Biochemist: The target is a bacterial GIY-YIG domain-containing protein: MFYTYILASKRNGTLYIGVTNNLERRIYEHKNNLIPGFTLKYNIYLLVYYEQIPEINTAIKREKQLKKWNRKWKLDLIERVNPNWNDLSLNWIPASAGMTERENDNGIGF

Our starting design is a 76-residue minibinder: MKKKEKKKAKKQKKQVKAIIKHFKEVVKEQLEEANKLLKKFKNDKKMQGQAILHFLIPVAMEYRDSVSMIKIVLAQ

Modelled complex:
């Protein structure tokens, strides 16, 4: 299974469009390879949209299509299915392990 | 080689070629963005270092995914 996806730096922020075979791993890598001190504009890690596509050439074609769209069309696509710009990856990450080293902030203070 | 196996191999070759072409395109896009950032921060060596990392990290991720996708296609 392949995925065409959109990351955002924030609501209405900078967008990144990509293709992967492992969406959870790719998002984990984006979140864990943030560059300290770099502006939030350049740290693009919120998963705001994705599509599951079983054929790689189709996934690549979809990525190219989305990249050619003007910004308005990209924002409209995101907001049609994700009007609040939720980070869609939060439903994949176990509460204790994958989201932050702050897994202890969920009621476990050190 | 049976006709079905030859057709499958030709399809796999097309898919691998598309993945490699896609990887090259991603690298080119990231380089162009990095060059814009390097010009923007031309007098700031610290920010230039950050701009280079902003290029290298996505390229490394894309390289690994390209390898994984090629393996998946070849295993089919």
């Amino acid at each position: 299974m392949f995925y065409t996806y959109i990351l955002a730096s924030k609501r209405n922020g900078t967008l990144y469009i990509g293709v992967t075979n492992n969406l959870e791993r790719r998002i984990y890598e984006h979140k864990n390879n943030l560059i300290p001190g770099f502006t939030l504009k350049y740290n693009i890690y919120l998963l705001v949209y994705y599509e599951q596509i079983p054929e790689i050439n189709t996934a690549i074609k979809r990525e190219k299509q989305l990249k050619k769209w003007n910004r308005k069309w990209k924002l409209d696509l995101i907001e049609r299915v994700n009007p609040n710009w939720n980070d869609l990856s939060l439903n994949w990450i176990p509460a204790s392990a994958g989201m932050t080293e702050r897994e202890n902030d969920n009621g476990i203070g050190f | 080689m049976k006709k079905k196996e030859k057709k499958k191999a030709k399809k796999q070759k097309k898919q691998v070629k598309a993945i490699i072409k896609h990887f090259k395109e991603v690298v080119k896009e990231q380089l162009e963005e990095a060059n814009k950032l390097l010009k923007k921060f031309k007098n700031d060596k610290k920010m230039q270092g950050q701009a280079i990392l902003h290029f290298l990290i996505p390229v490394a991720m894309e390289y690994r995914d390209s390898v994984s996708m090629i393996k998946i296609v070849l295993a089919q």

Where does it sit?

Structural biologist: Its first helix lies along the target's I56, I60, E63 and K64. Its second runs from the target's I35–F38 loop, past R25 and R26, to T20, N21 and F2. All structures and outcomes here come from computational predictions of the interface, not measurements.

Biochemist: What happens to binding when the binder carries Q50→F?

Structural biologist: It is predicted to improve, making this candidate the incumbent, our best so far. Glutamine, on the second helix, touches the target's I35 and F38. Phenylalanine also reaches G37, so fuller coverage of this nonpolar loop may explain the gain.

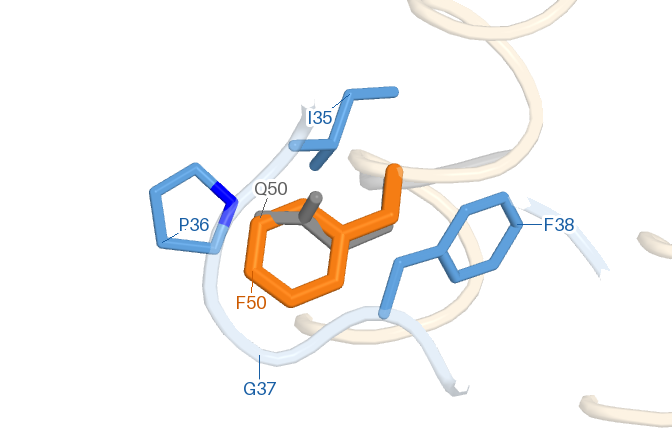
Q50→F beside target I35, G37 and F38, with the old side chain gray, the new one orange and target residues blue. Each close-up shows one of several predicted models, with close polar atoms joined by dashes; the description keeps to bonds found in a majority of the models.

Biochemist: H22→R: keep or toss?

Structural biologist: Keep; modelled binding improves. On the first helix, histidine rests against the target's I60 and hydrogen-bonds to E63. The longer, positive arginine retains I60, forms a salt bridge with E63 and reaches V19, which may help in this background.

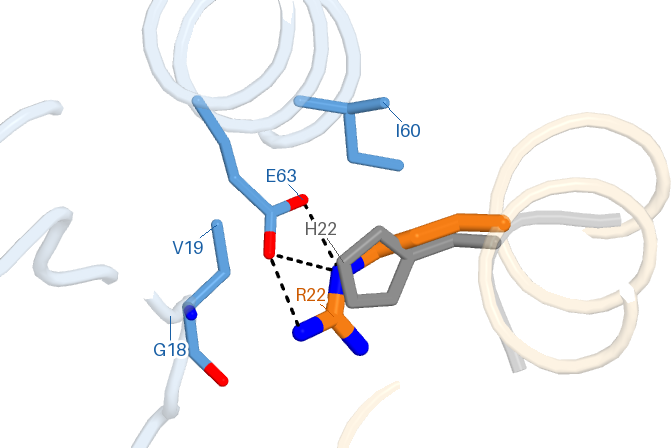
H22→R beside target V19, I60 and E63.

Biochemist: Is D65→L likely to gain or lose affinity?

Structural biologist: A large loss is predicted. Aspartate, on the second helix, hydrogen-bonds to the target's T20 and pairs with both R25 and R26. Leucine merely touches T20, and the binder shifts. Those arginines probably need a negative partner.

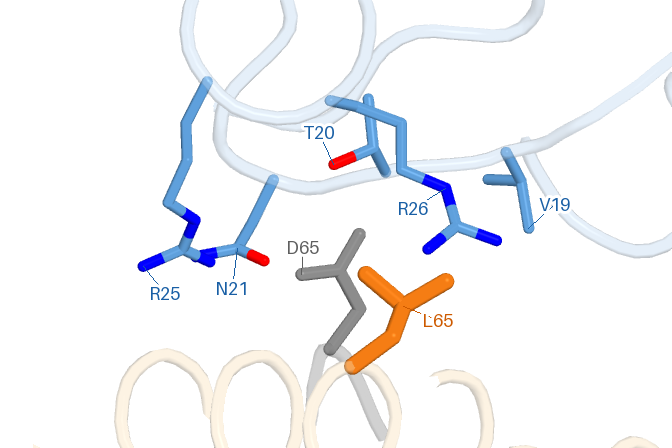
D65→L beside target T20, R25 and R26.

Biochemist: What happens with H54→I and E62→L together?

Structural biologist: Predicted binding deteriorates sharply. Binder position 54 gives up the target's F38 and Y42 and only grazes G37. Position 62 loses its salt bridge to target R26 and hydrogen bond to Y16, and the binder moves. Either second-helix mutation could be responsible.

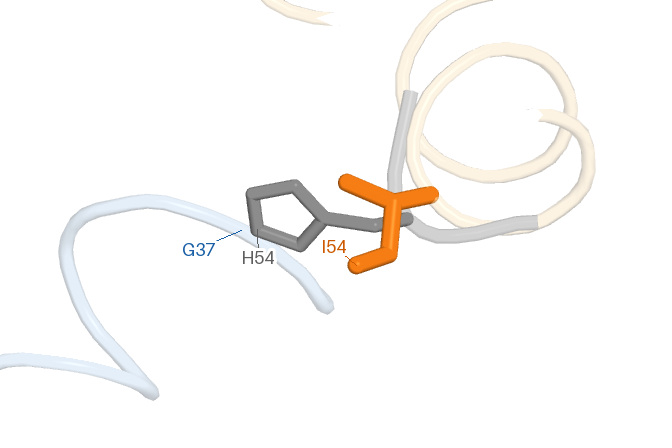
H54→I near target G37, with the old binder laid onto the new pose.

Biochemist: K2→S with I72→Q: keep or toss?

Structural biologist: Keep both; computed binding improves. Position 2, in a binder loop, has no lasting target contact either way. Late in the second helix, isoleucine leans on target N21, whereas glutamine hydrogen-bonds to it and touches F2. Binder S68 also gains hydrogen bonds to N21. That suggests a better local fit, but neither mutation earns the credit alone.

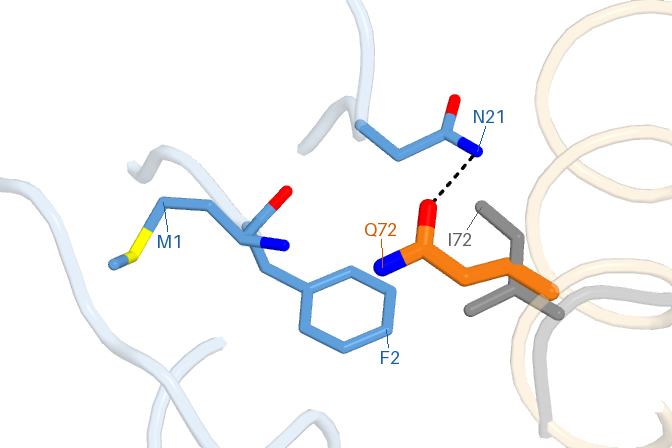
I72→Q beside target M1, F2 and N21.

Biochemist: Would I57→K plus D65→L gain or lose affinity?

Structural biologist: It is expected to lose heavily. Binder I57 lies against the target's N33 and I35, while lysine just brushes P36. Leucine again removes the salt bridges to target R25 and R26. That is costly by itself, so lysine's share is unclear.

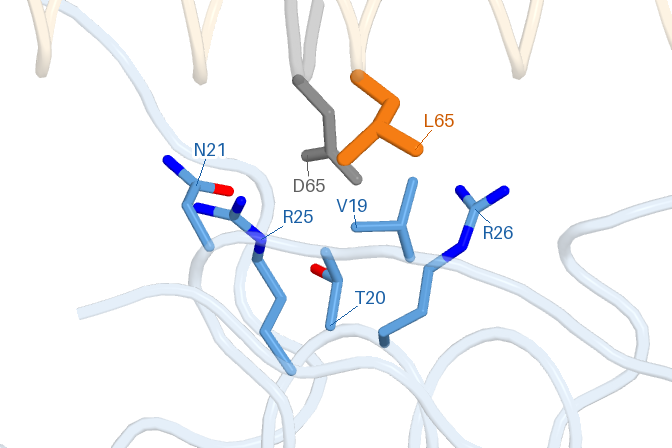
D65→L with target T20, N21, R25 and R26.

Biochemist: How does binding respond to D65→P?

Structural biologist: It deteriorates greatly in the model. Proline touches the target's R26 but supplies neither the salt bridges nor the hydrogen bond to T20, and the pose changes. It may also distort the helix, though lost charge would explain both proline and leucine.

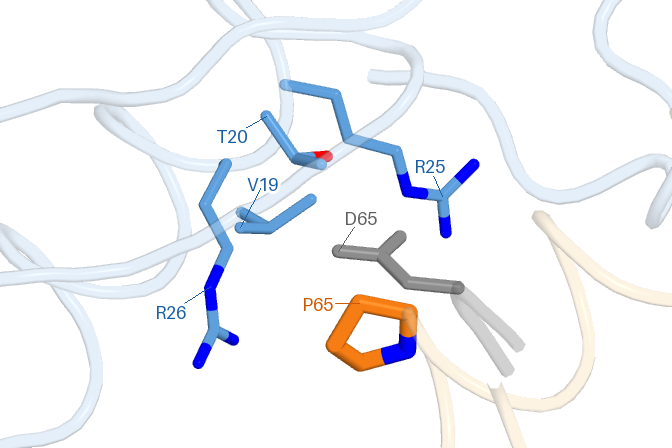
D65→P beside target T20, R25 and R26.

Biochemist: Do we keep or toss M69→W?

Structural biologist: Toss; predicted binding worsens. This second-helix methionine nestles among the target's F2, V19, T20 and N21. Tryptophan adds I56, but the binder shifts and its R22 loses packing against target V19 and E63. The rigid ring is probably too bulky here.

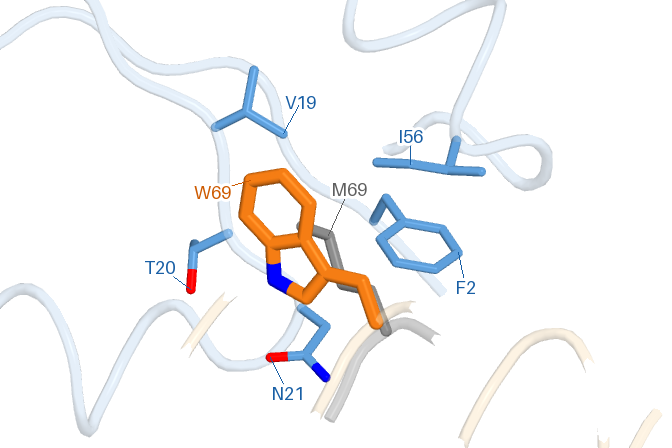
M69→W among target F2, V19, T20, N21 and I56.

Biochemist: Which way does affinity go with R22→H and F50→E?

Structural biologist: Down, by prediction. Histidine gives up the target's V19 and trades the E63 salt bridge for a hydrogen bond. Glutamate misses target G37 and puts a charge against I35 and F38. This candidate alone cannot separate the two effects.

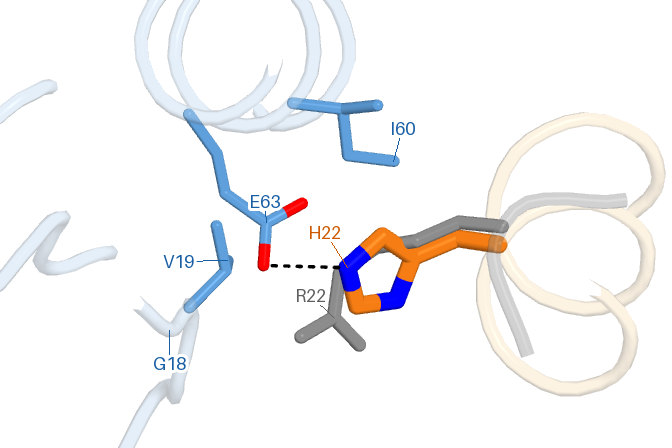
R22→H beside target V19, I60 and E63.

Biochemist: What happens when F50→E accompanies Q72→T?

Structural biologist: Modelled binding deteriorates. Threonine preserves the contact with target F2 and the hydrogen bond to N21, but glutamate loses I35 and G37, holding only F38. Suspicion falls on glutamate, common to both pairs, although it is not isolated.

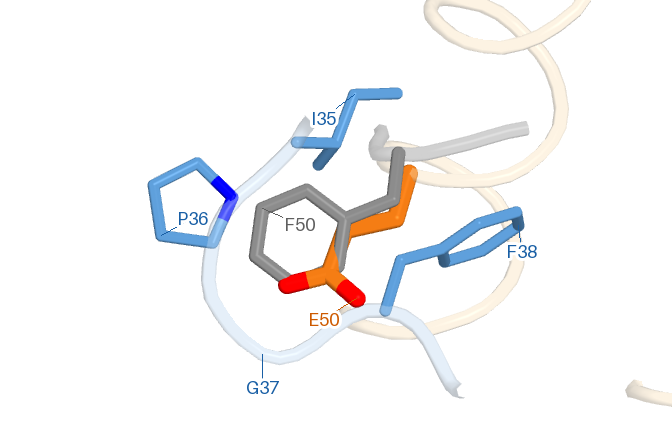
F50→E beside target I35, G37 and F38.

Biochemist: And R22→H alone, keep or toss?

Structural biologist: Either; predicted binding is about the same, so the incumbent retains arginine. The target V19 contact and E63 salt bridge go, and the contacts don't explain why arginine's earlier advantage disappears. This further implicates F50→E in their pairing.

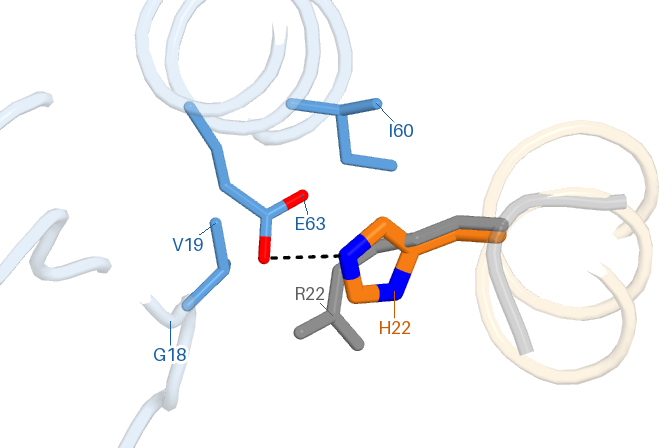
R22→H with target G18, V19, I60 and E63.

Biochemist: Is Q15→Y likely to gain or lose affinity?

Structural biologist: Likely neither; computed affinity holds, and glutamine stays. Both side chains reach from the first helix to touch target I56 and hydrogen-bond to E55. Tyrosine adds packing against E55 and N57, apparently without benefit.

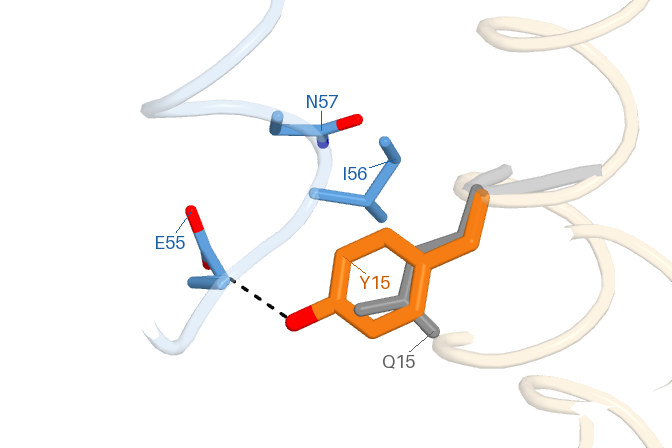
Q15→Y beside target E55, I56 and N57.

Biochemist: What does M61→R do to binding?

Structural biologist: It is predicted to weaken it. Midway along the second helix, methionine fits among the target's R26, E29, H30 and N33. Arginine keeps only target E29, hydrogen-bonding to its backbone. A flexible, uncharged chain probably fills this space better than a positive one near R26.

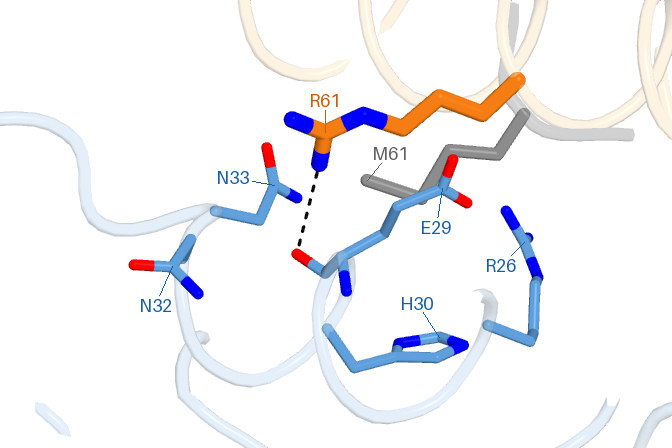
M61→R among target R26, E29, H30 and N33.

Biochemist: A51→M: keep or toss?

Structural biologist: Toss; modelled binding worsens. Alanine, on the second helix, scarcely reaches the target's F38, whereas methionine presses against F38 and Y42. However, binder K40 loses its hydrogen bond to Y42, and binder F50 loses target G37. The extra bulk may crowd its neighbours.

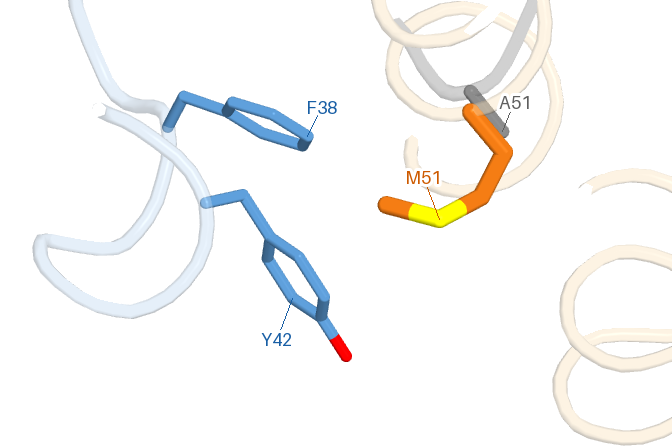
A51→M beside target F38 and Y42.

Biochemist: Should F50→R gain or lose affinity?

Structural biologist: Affinity is expected to hold, so phenylalanine stays. Arginine covers the same target residues, I35, G37 and F38, and hydrogen-bonds to the backbone of P36 and G37. Spanning the loop seems more important than being aromatic.

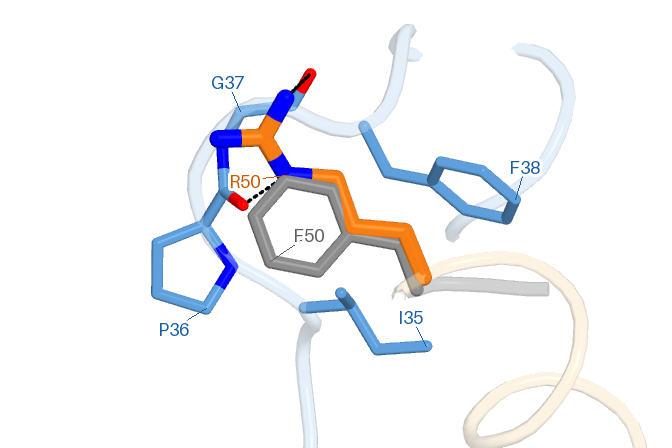
F50→R beside target I35, P36, G37 and F38.

Biochemist: What happens with R64→H?

Structural biologist: Predicted binding stays level, and the incumbent stands. This second-helix arginine forms a salt bridge with the target's E29 but lies against its positive R25. Histidine still touches R25 and hydrogen-bonds to E29, so reduced attraction and reduced repulsion may cancel.

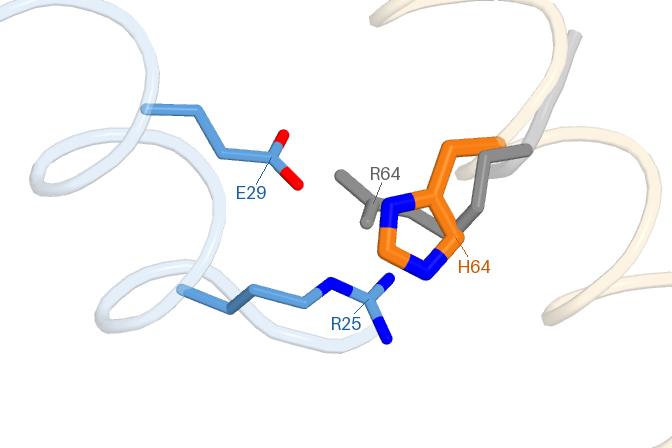
R64→H beside target R25 and E29.

Biochemist: Keep or toss Q72→V?

Structural biologist: Either; computed binding is essentially unaffected, and glutamine remains. Valine touches the target's F2 and N21 without glutamine's hydrogen bond, and binder S68 loses its backbone hydrogen bond to N21. Those bonds therefore look dispensable.

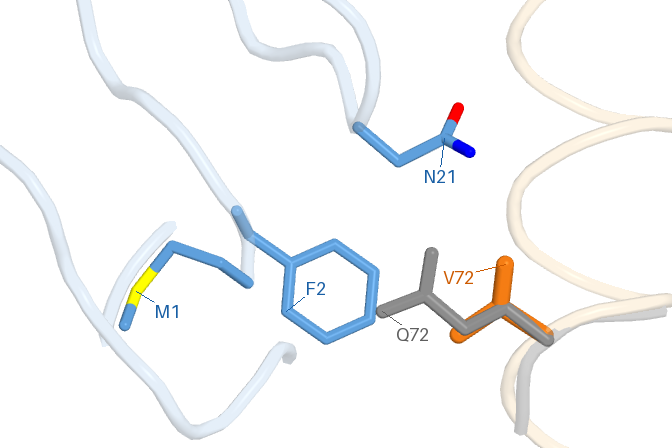
Q72→V beside target M1, F2 and N21.

Biochemist: Which candidate is best overall?

Structural biologist: The one carrying K2→S, H22→R, Q50→F and I72→Q. It is predicted to bind far better than the start, with a confidently modelled interface. Its sequence is: MSKKEKKKAKKQKKQVKAIIKRFKEVVKEQLEEANKLLKKFKNDKKMQGFAILHFLIPVAMEYRDSVSMIKQVLAQ

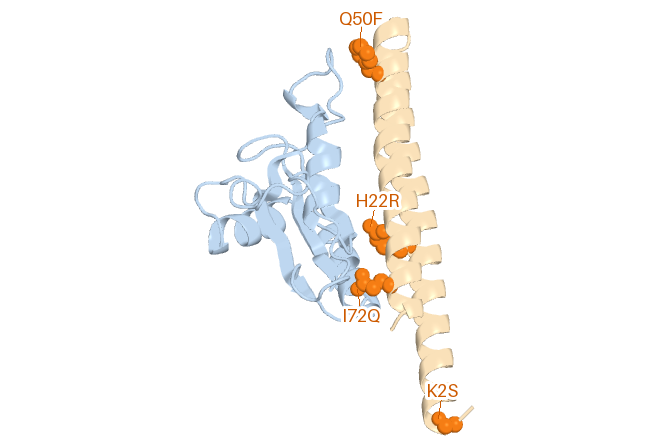
The final complex, with the target pale blue, the binder pale orange and side chains that differ from the start as orange spheres.

Biochemist: So what does this target want from a binder?

Structural biologist: The predictions favor an interface anchored by the binder's second helix. The clearest need is a negative side chain, D65, facing target R25 and R26. Flexible methionines suit binder positions 61 and 69, and position 50 favors a long side chain, phenylalanine or arginine, spanning the target's I35–F38 loop. Binder H54, against the target's aromatic F38 and Y42, and E62, paired with target R26, are worth preserving, though the evidence covers them only jointly.

There is more freedom elsewhere in the binder: glutamine or tyrosine at 15, arginine or histidine at 64, and glutamine or valine at 72. At 22, arginine matches or beats histidine, depending on the background.

The predictions disfavor leucine or proline at 65, arginine at 61 and probably glutamate at 50. They also disfavor added bulk at 51 and 69, where new contacts come at the expense of existing ones.